The starting design is a 119-residue nanobody directed at a DUF1659 domain-containing protein from Bacillota. Both chains are numbered sequentially, without an antibody numbering scheme.

Target sequence: MALSSTTIATDLVLVMDNGVGASGQVLTKARKYGAVKTTAVNNDIYAVAQIISGLQDQSLVAVQRKDTVEIENF

Starting nanobody: QVQLQESGGGLVQAGGSLRLSCAASGSTSGIAIMGWYRQAPGKLRELVAAIDSSGGTGYADSVKGRFTISRDNAKNTVYLQMNSLKAEDTAVYYCNALTEERGLYDLYWGQGTQVTVSS

In silico complex, binder last:
């Protein structure tokens, strides 16, 4: 008996610069762009975020990957 | 699968020009964005220029006004015209392609072409 986990989906979220708030704090906005292959490595996920953000007028603050993991008992 | 083949690299004197080409083959109908990255020794790979299927472009600040990305949709080929080259432009230049199909992104890289700018 062993528990196993499988990533069944990986979603791509880009966190963009959204200006400066009234107190001078940096504001951000996260936008979900879709999915990448669950086997995608972080270097390639970051490159995807860079090329997408490079075509927009917003600076990339952070990149998030949201993995959906299924846990099964065998 | 998408295969990418870069060409046009070489040795050039500062102030000179080169034109890089990247031909895509294979399952090319899903290509949404193509671009050029570069990596100098000891540095991280950086985005240089990108072009989408509608002809929208983006450039790194360090190359604006000197480099121009363009594409030939009939040939699935992207070009990088590099003018007013400087020593700091010396790097391996990589083509990449971002495919999108029903919200699923996938990324493909070429093998790279060396650009060397001598002073």
């Amino acid at each position: 008996m062993a528990l196993s986990s499988t990533t069944i989906a990986t979603d791509l979220v880009l966190v963009m610069d959204n200006g400066v708030g009234a107190s001078g704090q940096v504001l951000t906005k996260a936008r979900k762009y879709g999915a990448v292959k669950t086997t995608a490595v972080n270097n390639d996920i970051y490159a995807v975020a860079q090329i997408i953000s490079g075509l927009q007028d917003q600076s990339l603050v952070a990149v998030q990957r949201k993995d959906t993991v299924e846990i099964e008992n065998f | 699968q998408v295969q990418l083949q870069e060409s046009g690299g070489g040795l050039v004197q500062a102030g000179g020009s080169l034109r890089l080409s990247c031909a895509a083959s294979g399952s090319t109908s899903g290509i949404a964005i193509m671009g050029w990255y570069r990596q100098a020794p000891g540095k991280l790979r950086e985005l240089v220029a990108a072009i989408d299927s509608s002809g929208g472009t983006g450039y790194a600040d360090s190359v604006k006004g000197r480099f121009t990305i363009s594409r030939d949709n009939a040939k699935n080929t992207v070009y990088l015209q590099m003018n007013s080259l400087k020593a700091e432009d010396t790097a391996v230049y990589y083509c990449n392609a971002l495919t999108e199909e029903r919200g699923l992104y996938d990324l493909y890289w070429g093998q790279g072409t060396q650009v060397t700018v001598s002073s």

The nanobody sits against a target helix and a neighbouring strand. Its I33, L47, A50 and L98 cover a hydrophobic helical patch formed by target V48, I51, I52 and L55. Framework Y37 hydrogen-bonds to the backbone of target A47, and framework W109 to target D44. CDR3 runs along the strand, pairing backbone to backbone with target A35, and forms a salt bridge to target K37.

All structures and binding effects here are computed estimates, which only experiments could confirm. Each round modifies the parent, meaning the best design so far, and is compared with it.

Problem: What does Y105N, in CDR3, do to the starting design?

Solution: Predicted affinity falls. The tyrosine packs on target Y33 and G34 and hydrogen-bonds to the backbone of target Y33 and A35. With asparagine, no reliable pose emerges. Backbone pairing remains chemically possible, so the loss of the ring is the likelier cause.

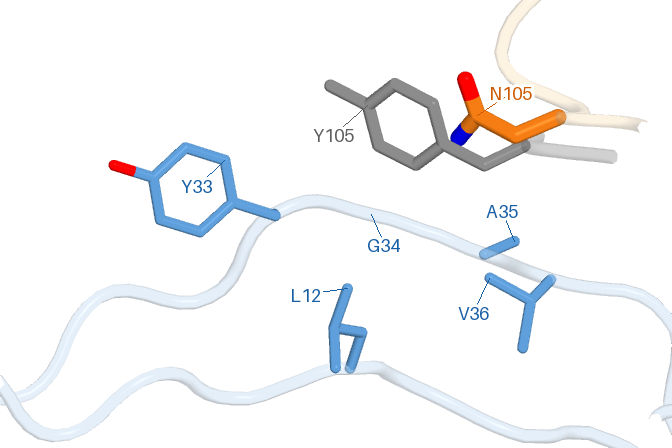
Y105N near target Y33, G34 and A35, with the old side chain gray, the new one orange and target residues blue. Dashes in these pictures mark polar contacts in a single prediction; the text counts only contacts that most of the models share.

Problem: How does N96E, at the base of CDR3, fare?

Solution: Predicted affinity holds about level, and the parent stays. Asparagine and glutamate both only graze target I51, so the added charge probably has little to act on. Binder I33 loses its contact with target I52 at no evident cost.

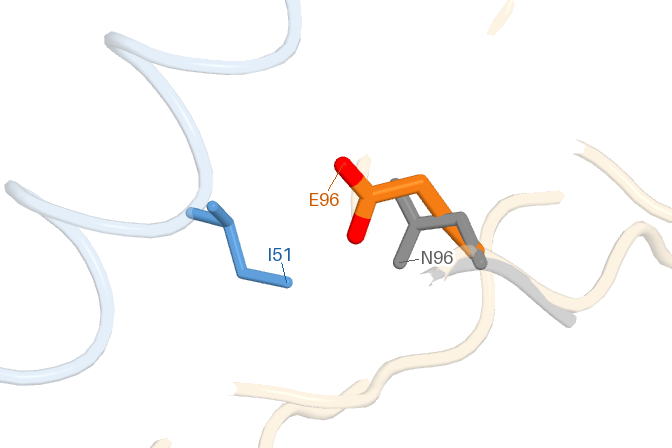
N96E beside target I51.

Problem: What follows from G58L/D106G, spanning CDR2 and CDR3?

Solution: Predicted affinity falls sharply. In the parent, G58 just brushes target G54 and L55, while D106 makes the salt bridge to target K37. The variant cannot be placed with confidence. Glycine removes that charge pairing and may loosen the loop, but its effect cannot be separated from the leucine's.

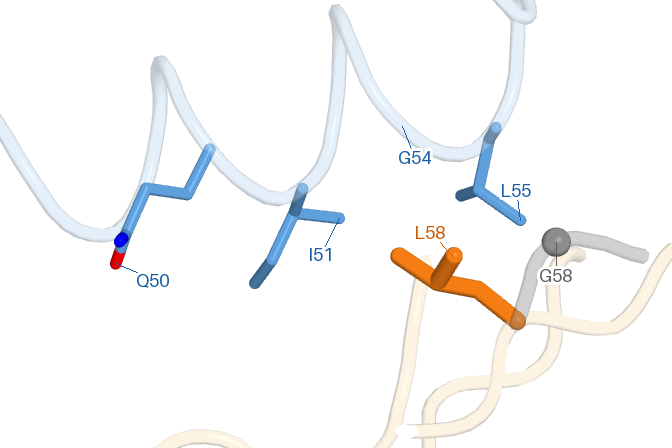
G58L with target Q50, I51, G54 and L55.

Problem: What about G58K alone?

Solution: The result is a fall in predicted affinity. Glycine's marginal contact with target G54 and L55 gives way to an uncertain pose. A charged side chain may be poorly suited to this nonpolar stretch of helix.

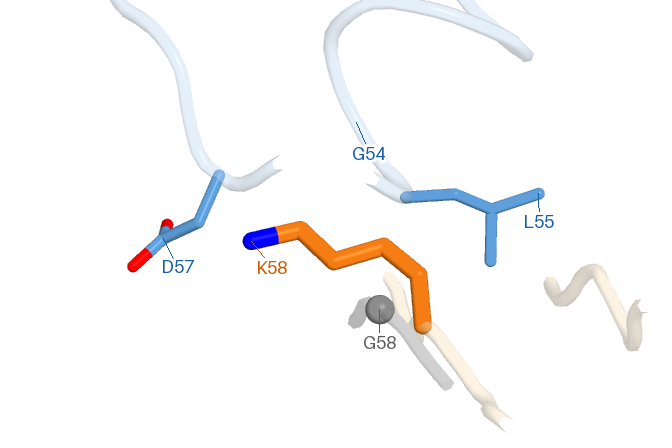
G58K near target G54, L55 and D57.

Problem: How does the CDR3 substitution L107V compare?

Solution: Predicted affinity hardly moves, so the parent is retained. Leucine packs on target D44 and V48, whereas the shorter valine reaches only D44. Contacts also lapse between binder I33 and target I52, and between binder Y105 and target Y33. Leucine's full length appears dispensable.

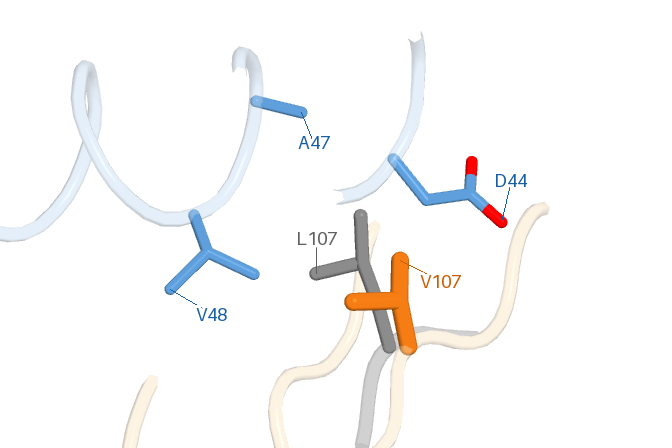
L107V beside target D44, A47 and V48.

Problem: What happens when CDR3 takes L104F/L107K?

Solution: There is a steep fall in predicted affinity. The parent's L104 rests on target A35 and V36, and its L107 on target D44 and V48, but the variant has no dependable pose. Either the bulky ring or a charge beside target V48 could be responsible.

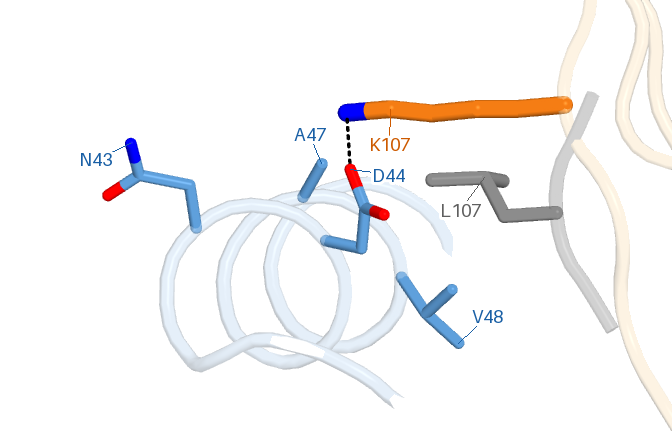
L107K with target N43, D44, A47 and V48.

Problem: Where does L104R take the design?

Solution: Predicted affinity falls, and the pose becomes unclear. Arginine replaces the leucine covering target A35 and V36. It may suit those nonpolar residues poorly, and it could also be repelled by nearby target K37.

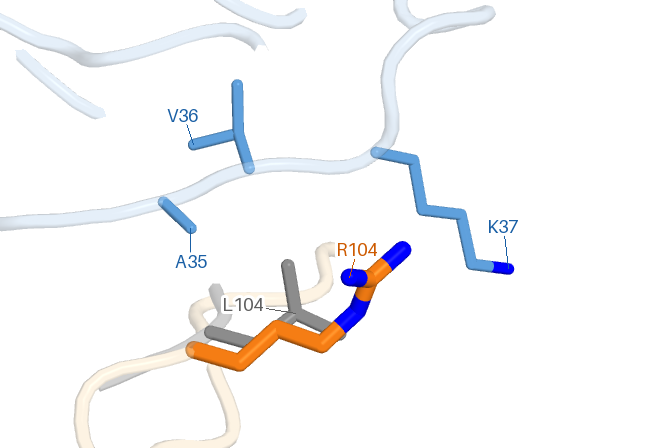
L104R near target A35, V36 and K37.

Problem: What is the effect of D52E/G103L, in CDR2 and CDR3?

Solution: Together they bring a fall in predicted affinity. Glutamate packs on target L55, which aspartate only skimmed, and L103 keeps glycine's backbone hydrogen bond to target A35. However, binder I33 and L98 both lose target I52. Poorer coverage of the helix may explain the result, though neither substitution can be singled out.

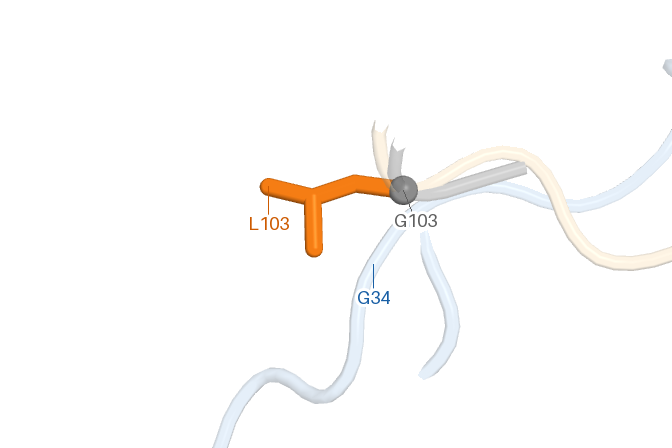
G103L beside target G34.

Problem: How does L104M perform?

Solution: Predicted affinity is essentially unchanged, and leucine stays. Methionine covers the same target residues, A35 and V36, while target I52 gains a contact from binder Y105 and loses one from binder I33. A flexible hydrophobic side chain seems an adequate stand-in here.

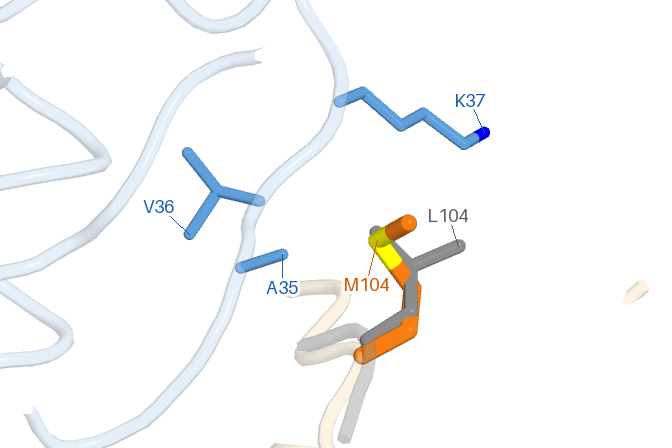
L104M with target A35, V36 and K37.

Problem: What does I33V do in CDR1?

Solution: Little changes in predicted affinity, so the parent stands. Valine keeps target I51 and L55 but no longer reaches target I52. Binder L98 shifts from target I52 to I51, and binder A50 loses target I51. The patch appears to tolerate this rearrangement.

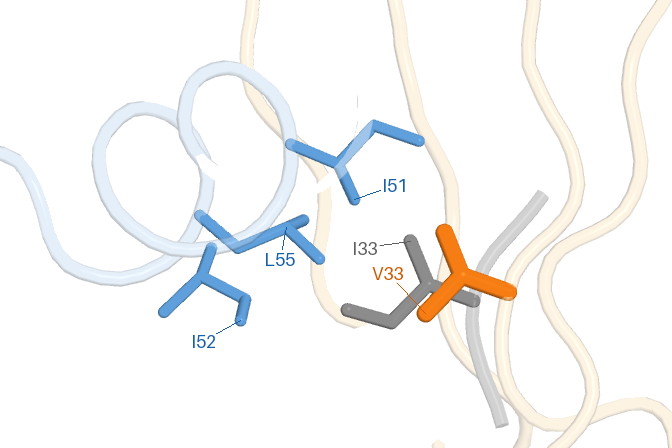
I33V against target I51, I52 and L55.

Problem: What comes of L107R?

Solution: Predicted affinity falls a long way. Leucine's packing on target D44 and V48 is replaced by no trustworthy arrangement. Although arginine could in principle pair with that aspartate, its length and charge probably fit badly beside the valine. This makes the earlier lysine at this position more suspect.

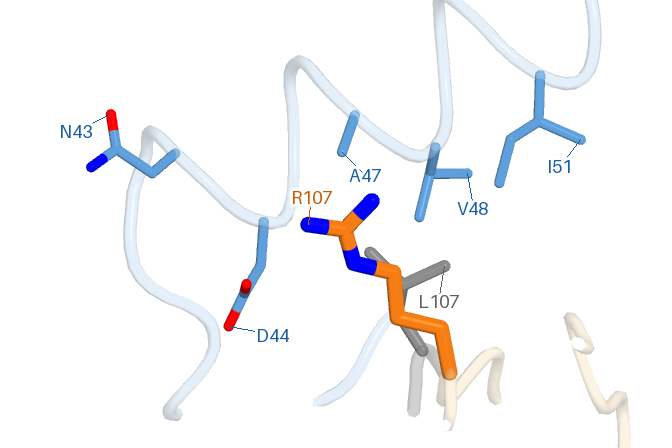
L107R near target D44, A47, V48 and I51.

Problem: How does I33M compare with the parent?

Solution: Predicted affinity rises, and this becomes the new parent. Methionine contacts target I51, I52 and L55, just as isoleucine does, while binder L47 loses target I51. The contacts alone do not explain the gain, but a longer, unbranched chain may settle more comfortably into the patch.

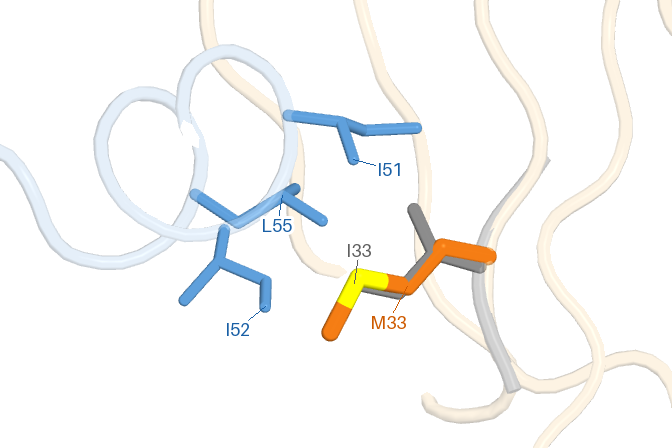
I33M against target I51, I52 and L55.

Problem: What does L107P do to this parent?

Solution: It gives a rise in predicted affinity and is carried forward. Proline packs on target D44 and V48, as leucine does. Since the partners are the same, the benefit may come from the ring holding CDR3 in a suitable shape.

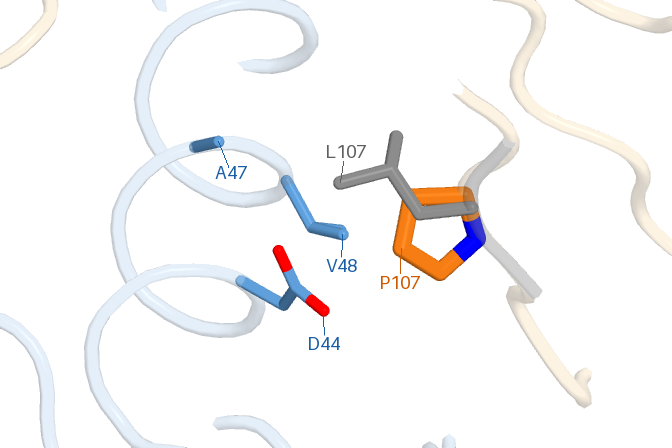
L107P beside target D44, A47 and V48.

Problem: How does M34V/G58I, in CDR1 and CDR2, turn out?

Solution: Predicted affinity falls heavily, with no convincing pose. The parent's M34 only grazes target I51, and its G58 only grazes target G54 and L55. Position 34 usually faces a nanobody's core, so valine might disturb the fold, or isoleucine might fit the helix awkwardly. The pair leaves this unresolved.

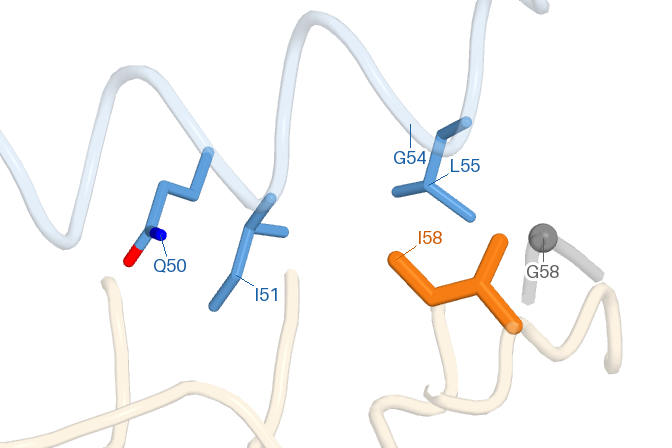
G58I with target Q50, I51, G54 and L55.

Problem: What is the effect of D52Y in CDR2?

Solution: A fall in predicted affinity follows. Aspartate packs on target L55 in this parent, whereas tyrosine packs on target G54 and hydrogen-bonds to the backbone of target I51. Binder M33 and A50 also lose target L55. The new hydrogen bond apparently cannot repay the lost hydrophobic packing.

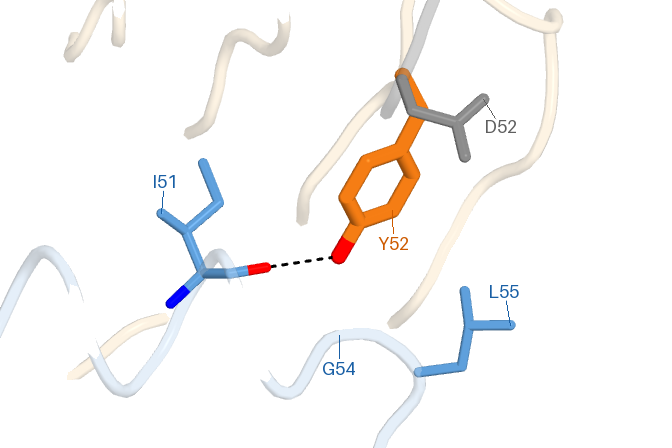
D52Y near target I51, G54 and L55.

Problem: What happens with L98Y/Y105W, both in CDR3?

Solution: Predicted affinity falls markedly. In this parent, L98 and Y105 both pack on target V48 and I52, and Y105 still pairs with the backbone of target A35. The variant's placement is unreliable. Enlarging both side chains may overcrowd their shared space, although either could be the main cause.

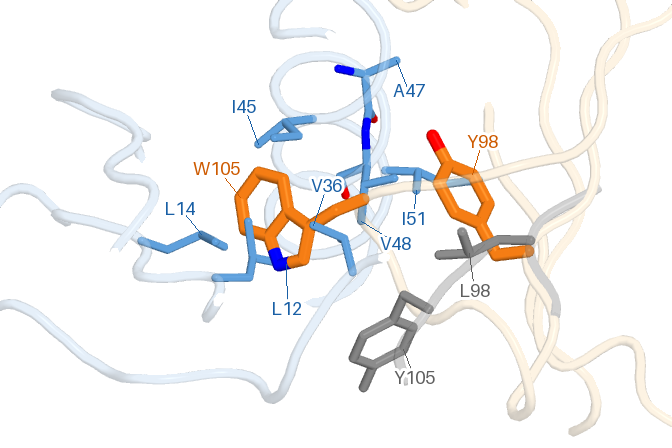
L98Y/Y105W laid onto the parent's pose, with target residues including V36, A47, V48 and I51.

Problem: How does I51M, in the nanobody's CDR2, fare?

Solution: Predicted affinity stays much the same, and the substitution is not kept. Both side chains make only glancing contact with target L55, suggesting that this position contributes little directly.

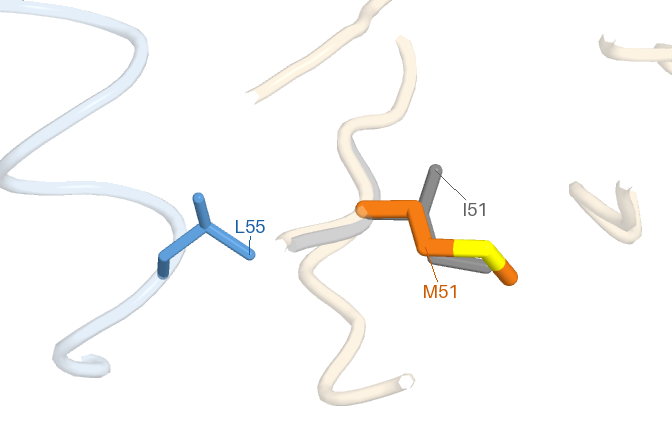
Binder I51M beside target L55.

Problem: What results from G58F/L98V, in CDR2 and CDR3?

Solution: Predicted affinity rises, and the parent takes both substitutions. Phenylalanine packs on target G54 and L55, which glycine scarcely reached. Valine retains target V48 but gives up leucine's contact with target I52. A flat ring may lie well over the target's glycine, and valine may ease crowding, but neither is tested alone.

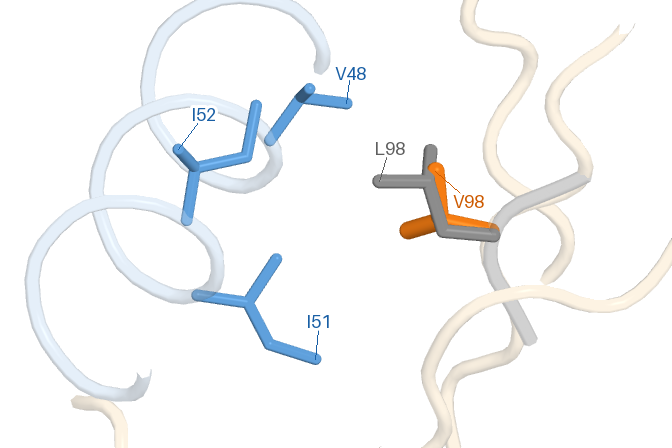
L98V with target V48, I51 and I52.

Problem: What does G103I do in CDR3?

Solution: It produces a large fall in predicted affinity. The parent's glycine hydrogen-bonds to the backbone of target A35, while the variant has no well-defined pose. Leucine preserved that bond earlier, so isoleucine's branching next to the backbone may be especially awkward here.

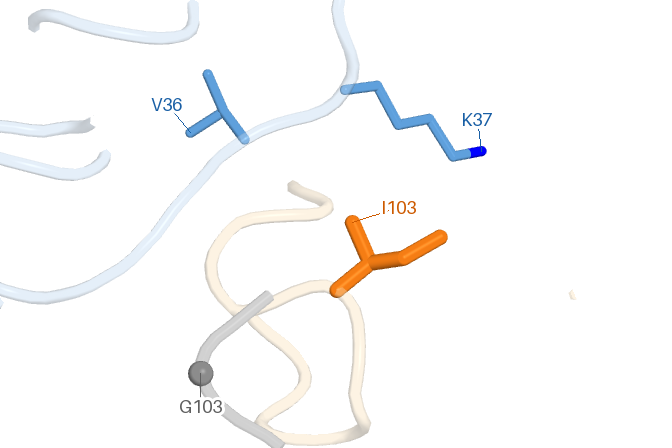
G103I laid onto the parent's pose, near target V36 and K37.

The best design overall carries I33M/G58F/L98V/L107P. Its predicted affinity is far above that of the start, and its interface is modelled with confidence.

Final nanobody: QVQLQESGGGLVQAGGSLRLSCAASGSTSGIAMMGWYRQAPGKLRELVAAIDSSGGTFYADSVKGRFTISRDNAKNTVYLQMNSLKAEDTAVYYCNAVTEERGLYDPYWGQGTQVTVSS

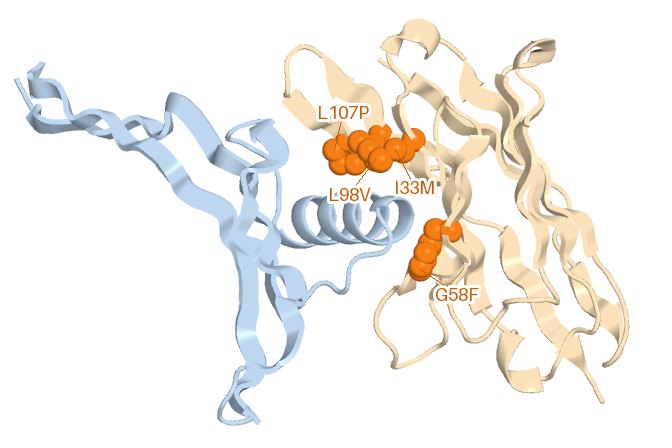
The final complex, with the target pale blue, the binder pale orange and side chains that differ from the start as orange spheres.

The predictions favor a binder that covers the target helix with well-fitted hydrophobic side chains. Binder M33 spans target I51, I52 and L55, supported by binder L47 and A50. Binder F58 over target G54 and L55 and binder V98 on target V48 are favored as a pair. Beside target D44 and V48, position 107 suits a compact nonpolar residue, with proline the best tried.

Along the target strand, the predictions favor glycine at binder 103, leucine or methionine at 104, and tyrosine at 105, preserving the backbone pairing with target A35. The salt bridge from binder D106 to target K37 and the framework hydrogen bonds from binder Y37 and W109 persist, though none is tested in isolation.

The predictions argue against lysine at binder 58, arginine at 104 or 107, asparagine at 105, isoleucine at 103, and a tyrosine at 52 that gains a hydrogen bond at the expense of packing on target L55.